Engineer: The target is a YfiR family protein from Enterobacterales.

Target sequence: MSAASLPLRSEVHPAAADPVLAAGVRQTVAGIISYTRWPHLKGVPRLCVFRSATYAAALDGIDAGPDLWQAIPVADVNQALAEQCDALYFGQESQRQQLEAIGAYLPRPLLTIAEQAADCSAGSAFCLKFTDDRVGFSVNLDSLSRSGVRVHPDVLMLASAGSNRHG

Starting binder: DDEDFDLDDADDIIKAIKYLMKKQKLSSKERKKMLKLIKKAKKNNSLEFLKSIYKKFKGGEARQILKAFFGID

Modelled complex:
């Protein structure tokens, strides 16, 4: 057995992107998008990913496949508005910033996913939730109902943060 | 309307939603679709989602749910 390294007592920093959670984010976003239908969309949706997002690289990393989404990095709301996004993935944007982006997109159908949301009470339609090794989400019905997209109820299979530890 | 519902019990929330569907006179088609959504939510232990459905019904906004999940408007 390895000798225990002395734990570093110095400063504990907030974790950077966790590879297990990064994979969970990718799978969860893929699932949400696969259950989403945009009226009149041709091809794969344009997923604009805010650079503030901890897991932005996970959404770029596997060609996203030509069958999933086209990932488009954006620095802020103004850039997102210029990109004709079909979906927005928010990182550190406040609820106010999220509402600004959503409002500017109306009436264009827009799927919204927030990586960091305190209570999912305003802003994005889907708000990710993290456990130690799993990704789930809450749904904001007000935001979803005004979004212009339709989402299949089977998306709810993904909502809990993976309680299936034991088969 | 004298029933007390335990909002921490999924079965009680579902009973309350069913009562409101009847009171708000959803059509047969609308009720069938809403029950499909509720069944899915219960099967996946999504208590907070069931609560949000209930709140939409209490606010008279149940048709927003039908639009978001079934495209009915």
């Amino acid at each position: 057995m390895s000798a225990a390294s002395l734990p570093l007592r110095s400063e504990v920093h907030p974790a950077a992107a966790d590879p297990v959670l990064a994979a969970g984010v990718r799978q969860t976003v893929a699932g949400i998008i696969s259950y989403t239908r945009w009226p009149h969309l041709k091809g794969v949706p344009r997923l604009c990913v805010f650079r503030s997002a901890t897991y932005a690289a996970a959404l770029d990393g596997i060609d996203a496949g030509p069958d999933l989404w086209q990932a488009i990095p954006v620095a802020d709301v103004n850039q997102a508005l210029a990109e004709q996004c079909d979906a927005l993935y928010f990182g550190q944007e406040s609820q106010r910033q999220q509402l600004e982006a959503i409002g500017a997109y109306l009436p264009r159908p827009l799927l919204t996913i927030a990586e960091q949301a305190a209570d999912c009470s305003a802003g994005s339609a889907f708000c990710l939730k993290f456990t130690d090794d799993r990704v789930g989400f809450s749904v904001n019905l007000d935001s979803l109902s005004r979004s212009g997209v339709r989402v299949h109820p089977d998306v709810l299979m993904l909502a809990s943060a993976g309680s299936n530890r034991h088969g | 309307d004298d029933e007390d519902f335990d909002l921490d019990d999924a079965d009680d929330i579902i009973k309350a939603i069913k009562y409101l569907m009847k009171k708000q006179k959803l059509s047969s088609k609308e009720r069938k679709k809403m029950l499909k959504l509720i069944k899915k939510a219960k099967k996946n232990n999504s208590l907070e989602f069931l609560k949000s459905i209930y709140k939409k019904f209490k606010g008279g906004e149940a048709r927003q749910i039908l639009k978001a999940f079934f495209g009915i408007d």

Analyst: Every structure and binding outcome here is computed rather than measured.

Engineer: The first mutant combines F49Y and Q64L. Binder Phe49 packs against target Val139, Leu141 and Leu156, while Gln64 hydrogen-bonds to target Ser145. Is this a predicted upgrade over the starting design?

Analyst: No, it's a large predicted downgrade, with no reliable binding arrangement. Tyrosine may push a hydroxyl into a greasy patch, and leucine cannot make that side-chain hydrogen bond. The starting design remains the running best.

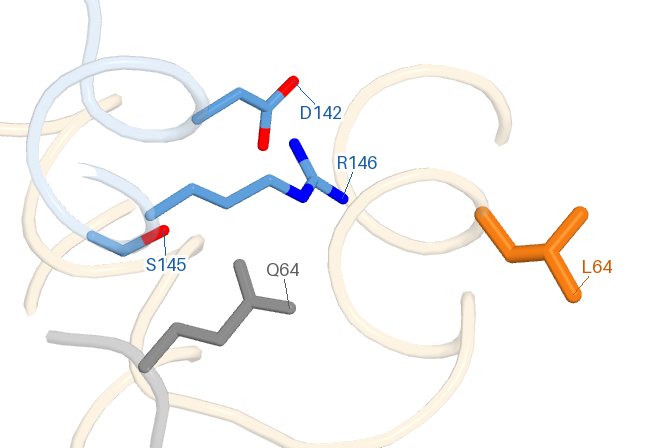
Q64L overlaid on the starting pose near target Asp142, Ser145 and Arg146, with the old side chain gray, the new one orange and target residues blue. Throughout, dashed lines are the polar contacts of just the one model drawn; the description keeps to bonds found in a majority of the models.

Engineer: Binder Leu37 rests on target Pro153. Is predicted binding enhanced by L37Y with Q64N, at the Ser145 contact?

Analyst: No, it's sharply diminished, and the placement becomes uncertain. Tyrosine may be too bulky, or asparagine too short to reach the serine.

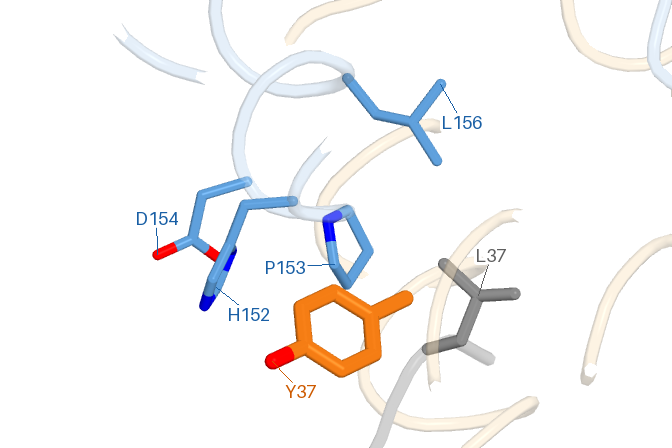
L37Y beside target His152, Pro153, Asp154 and Leu156.

Engineer: Binder Lys56 lies against target Leu141 and forms a salt bridge with Asp142. Should K56I, with F49R at the hydrophobic patch, let the binder engage more strongly?

Analyst: No, far less strongly in the prediction, without a dependable pose. The salt bridge is no longer possible, and burying arginine's charge among nonpolar side chains is probably costly.

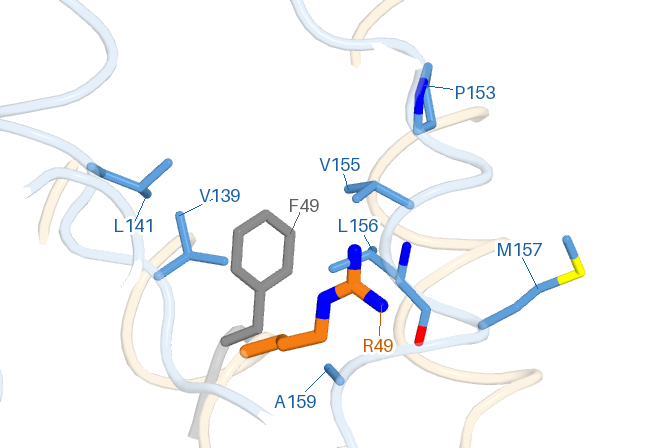
F49R overlaid on the starting pose near target Val139, Leu141 and Leu156.

Engineer: Binder Ser46, in a loop, grazes target Leu156. Is S46E, with F49D at the same patch, a predicted upgrade?

Analyst: No, a steep predicted downgrade, with no convincing complex. Aspartate is short and charged, so it likely covers the patch poorly, though the glutamate could contribute.

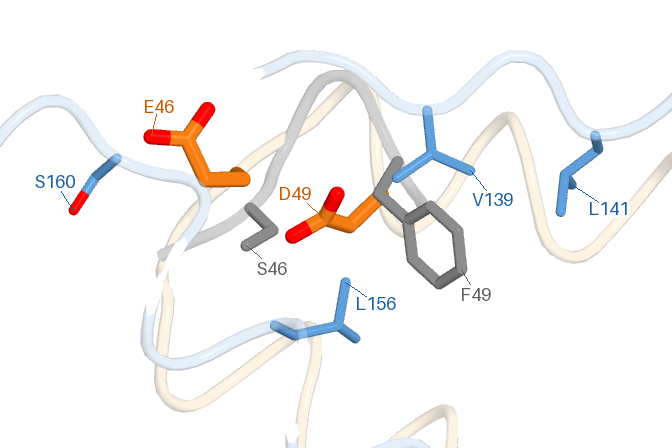
F49D and S46E overlaid on the starting pose near target Val139, Leu141, Leu156 and Ser160.

Engineer: Next come L37F, I53Q, F69M and F70M. Binder Leu37 and Phe70 meet target Pro153, Ile53 brushes Leu141, and Phe69 covers Leu141, Leu144 and Pro153. Is modelled binding enhanced?

Analyst: No, it's greatly diminished, and no trustworthy pose emerges. Flexible methionines may replace flat rings poorly, but four mutations obscure the cause.

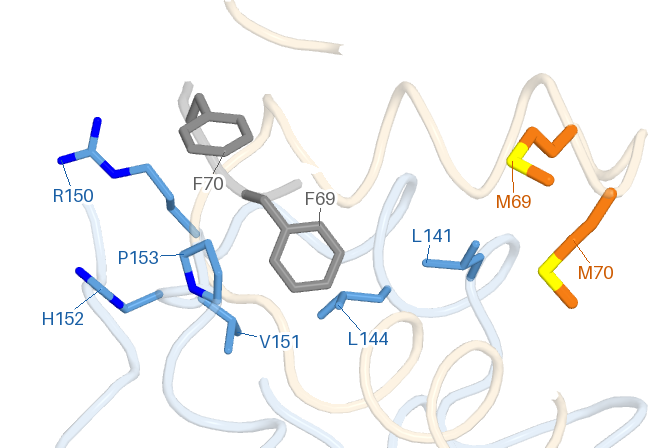
F69M and F70M overlaid on the starting pose near target Leu141, Leu144 and Pro153.

Engineer: Are F49G and K56H, at the hydrophobic patch and the target Asp142 salt bridge, expected to strengthen engagement?

Analyst: No, predicted engagement is much weaker, with the placement unresolved. Glycine removes the packing side chain and can loosen a helix, while mostly neutral histidine is a doubtful partner for aspartate.

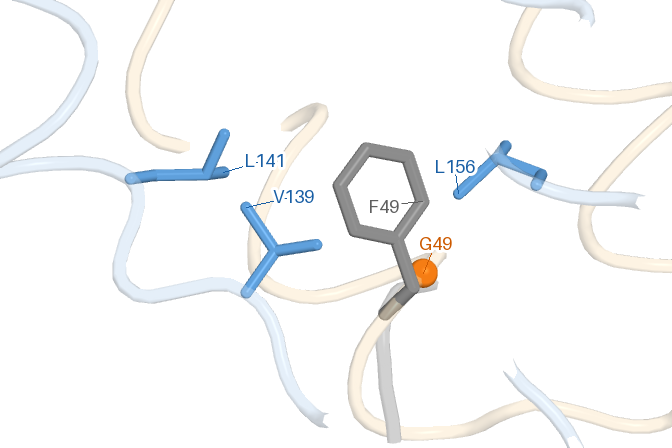
F49G overlaid on the starting pose near target Val139, Leu141 and Leu156.

Engineer: Binder Ala41 skims target Leu156, and Ile65 packs against Leu141. Do A41Y and I65S make a predicted upgrade?

Analyst: No, a major predicted downgrade, lacking a credible pose. Tyrosine may crowd a small space, while serine probably leaves a nonpolar contact unfilled.

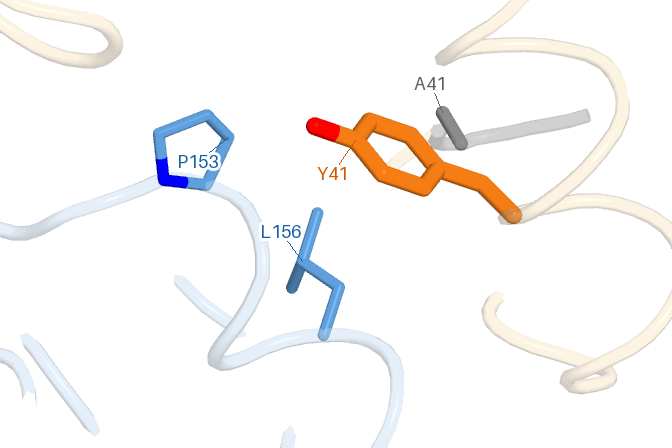
A41Y near target Pro153 and Leu156.

Engineer: Is predicted binding enhanced by A41S and I53V, at those light contacts with target Leu156 and Leu141?

Analyst: No, it's diminished. Both contacts stay marginal, and binder Leu37 even gains packing against target Leu156, so the contacts don't explain the decline.

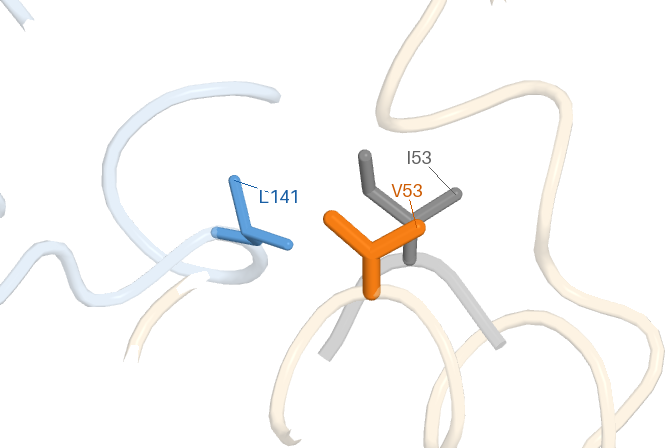
I53V near target Leu141.

Engineer: Now L37F, N44L, F69Q and G71Y. Binder Leu37 and Phe69 share target Pro153, Asn44 contacts Leu156 and Met157, and Gly71 grazes Arg150. Should the binder engage more strongly?

Analyst: No, much less strongly by prediction, with no settled arrangement. Polar glutamine replacing a well-packed ring is one suspect among the four.

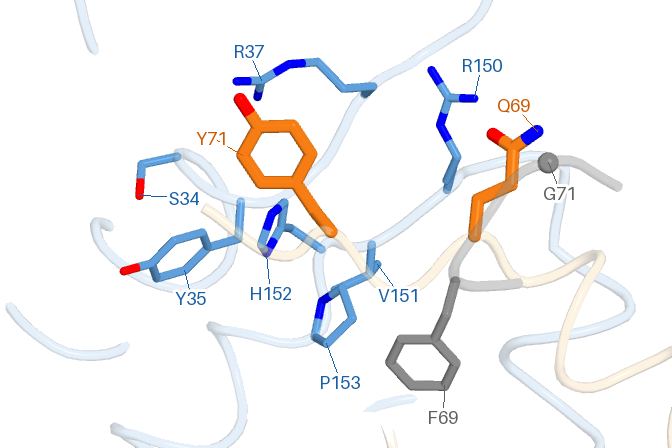
F69Q and G71Y overlaid on the starting pose near target Tyr35, Arg150, Val151 and Pro153.

Engineer: Are F70G and G71E, which alter contacts with target Pro153 and Arg150 respectively, a predicted upgrade?

Analyst: No, a predicted downgrade. Binder Gly70 only brushes target Arg150, and Glu71 takes over against Pro153. Glutamate presumably suits the proline less than an aromatic ring does.

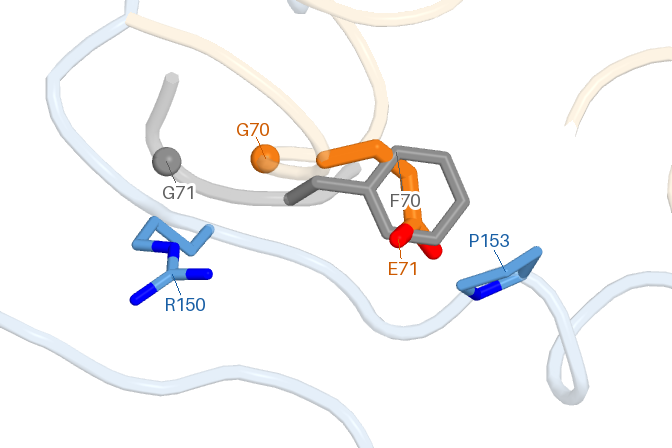
F70G and G71E near target Arg150 and Pro153.

Engineer: Is modelled binding enhanced by F49I and F70L, at the hydrophobic patch and target Pro153?

Analyst: No, it's heavily diminished, and the pose is unreliable. Both replacements are nonpolar, which suggests that size and shape matter too.

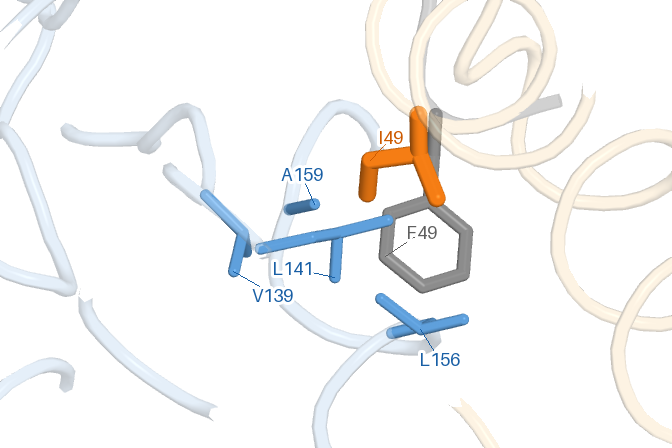
F49I near target Val139, Leu141, Leu156 and Ala159.

Engineer: Take L37M, A41L, K67R and F69W. Binder Leu37 and Phe69 pack on target Pro153, while Ala41 and Lys67 lightly touch Leu156 and Arg150 respectively. Is stronger engagement expected?

Analyst: No, far weaker engagement is predicted, again without a clear placement. Tryptophan or leucine may overfill its site, but neither is isolated.

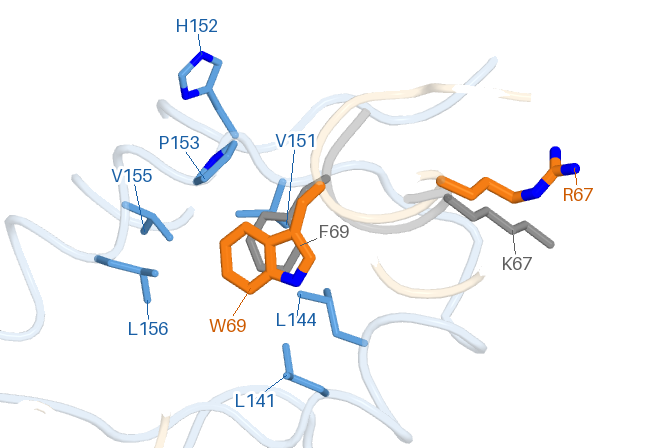
F69W and K67R with target Leu141, Leu144, Pro153 and Leu156.

Engineer: Binder Asn44 sits against target Leu156 and Met157, and Lys56 against Leu141 and Asp142. Is N44A with K56M a predicted upgrade?

Analyst: Yes, it's a predicted upgrade, and both carry forward into the new running best. Ala44 and Met56 keep those neighbors, without the salt bridge. Binder Lys40 gains target Met157, and Phe69 gains Val151. Alanine favors helices, and both replacements plausibly suit this largely nonpolar surface.

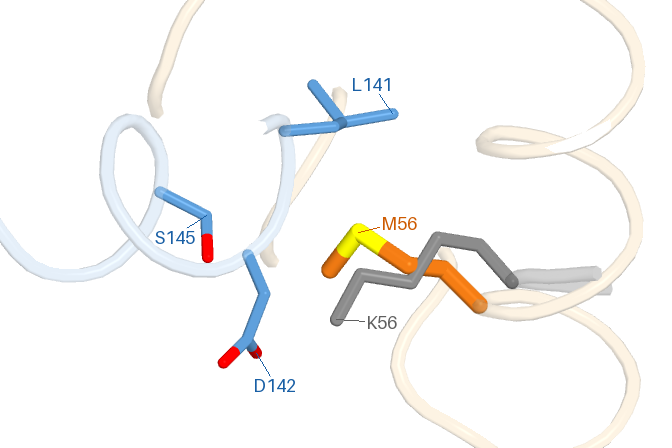
K56M near target Leu141, Asp142 and Ser145.

Engineer: Binder Lys40 touches target Pro153, Leu156 and Met157 and salt-bridges Asp154. Ala68 meets target Leu144 and Ser145, with a backbone hydrogen bond to Val151. Is predicted binding enhanced by K40V and A68V?

Analyst: Yes, enhanced, so both join the running best. Val40 gives up target Asp154 but keeps the nonpolar contacts. Val68 retains alanine's partners and backbone bond, while binder Phe69 trades target Leu144 for His152. The valines may fit more snugly, though their effects can't be separated.

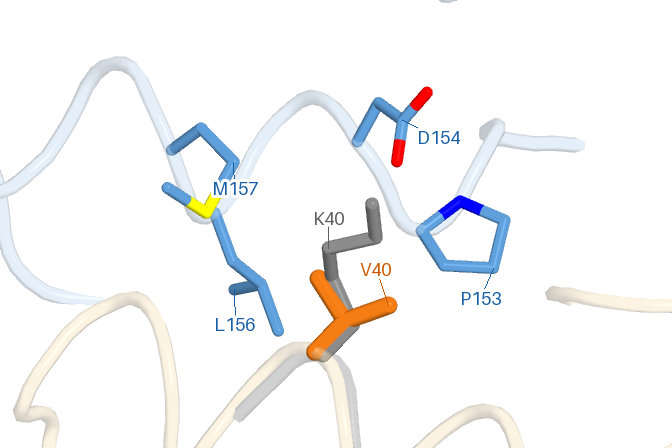
K40V near target Pro153, Asp154, Leu156 and Met157.

Engineer: Consider S46Q, S52Q, F57V and Q64R. Binder Ser46 and Phe57 have no consistent target contact, Ser52 touches target Leu141, and Gln64 now only grazes Ser145. Should the binder engage more strongly?

Analyst: Yes, more strongly in the prediction, and all four enter the running best. Gln46 hydrogen-bonds to target Ser160. Gln52 keeps its Leu141 packing and hydrogen-bonds to the backbone of Val139 and Leu141. Arg64 lies against target Ser145 and Arg146 despite the like charge, and Val57 makes no lasting contact. The glutamines' longer reach may help, but the credit belongs to the group.

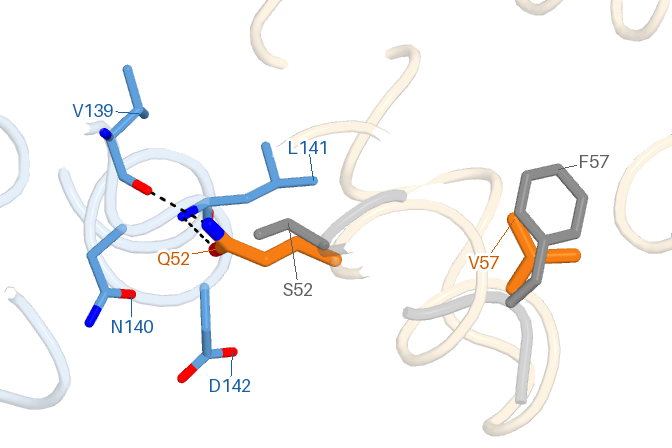
S52Q and F57V with target Val139, Asn140, Leu141 and Asp142.

Engineer: Binder Val40 covers target Pro153, Leu156 and Met157, and Phe49 still covers Val139, Leu141 and Leu156. Are V40K and F49I a predicted upgrade?

Analyst: No, a predicted downgrade, so neither is kept. Lys40 restores the salt bridge to target Asp154 but loses Leu156 and Met157, and Ile49 loses Leu141. Binder Ala44 and Ile65 also lose target Leu156 and Leu141 respectively. The salt bridge apparently cannot repay the lost packing.

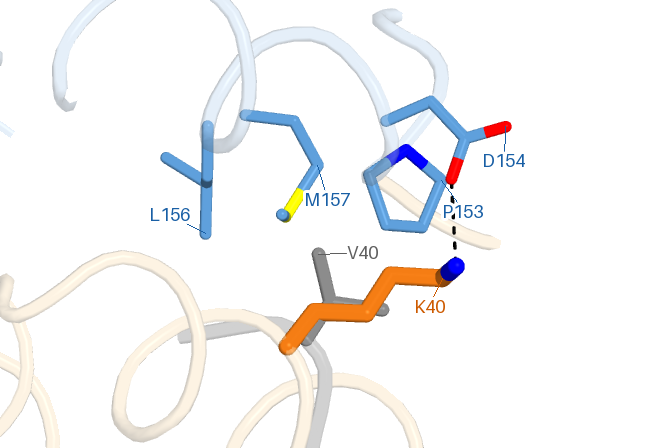
V40K near target Pro153, Asp154, Leu156 and Met157.

Engineer: Which design is best overall?

Analyst: The one carrying K40V, N44A, S46Q, S52Q, K56M, F57V, Q64R and A68V. Its predicted binding is far better than the start's, with a confidently modelled interface.

Final binder: DDEDFDLDDADDIIKAIKYLMKKQKLSSKERKKMLKLIKVAKKANQLEFLKQIYKMVKGGEARRILKVFFGID

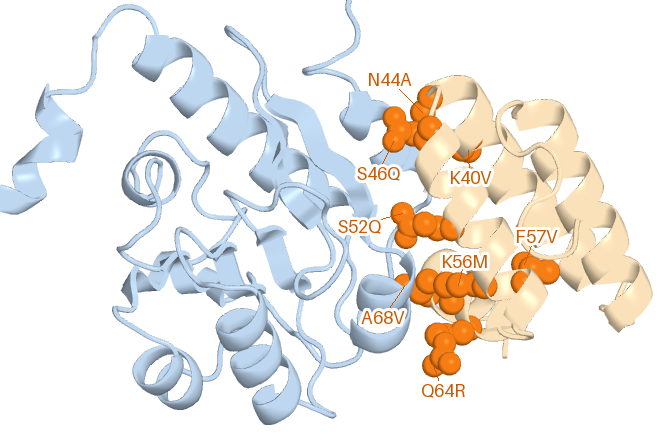
The final complex, with the target pale blue, the binder pale orange and mutated side chains as orange spheres.

Engineer: What does this target want from a binder?

Analyst: The predictions favor nonpolar coverage of target Leu141, Pro153, Leu156 and Met157. That means phenylalanines at binder positions 49, 69 and 70, supported by Leu37 and Ile65, with compact Val40, Ala44 and Val68 and flexible Met56 alongside. Around that core, they favor glutamines at 46 and 52, reaching target Ser160 and exposed backbone, and they accommodate Arg64.

They argue against replacing the three rings, adding bulk at binder positions 37 and 41, or preserving salt bridges at the expense of packing. Every mutant changes several residues, so these preferences are inferences from combinations.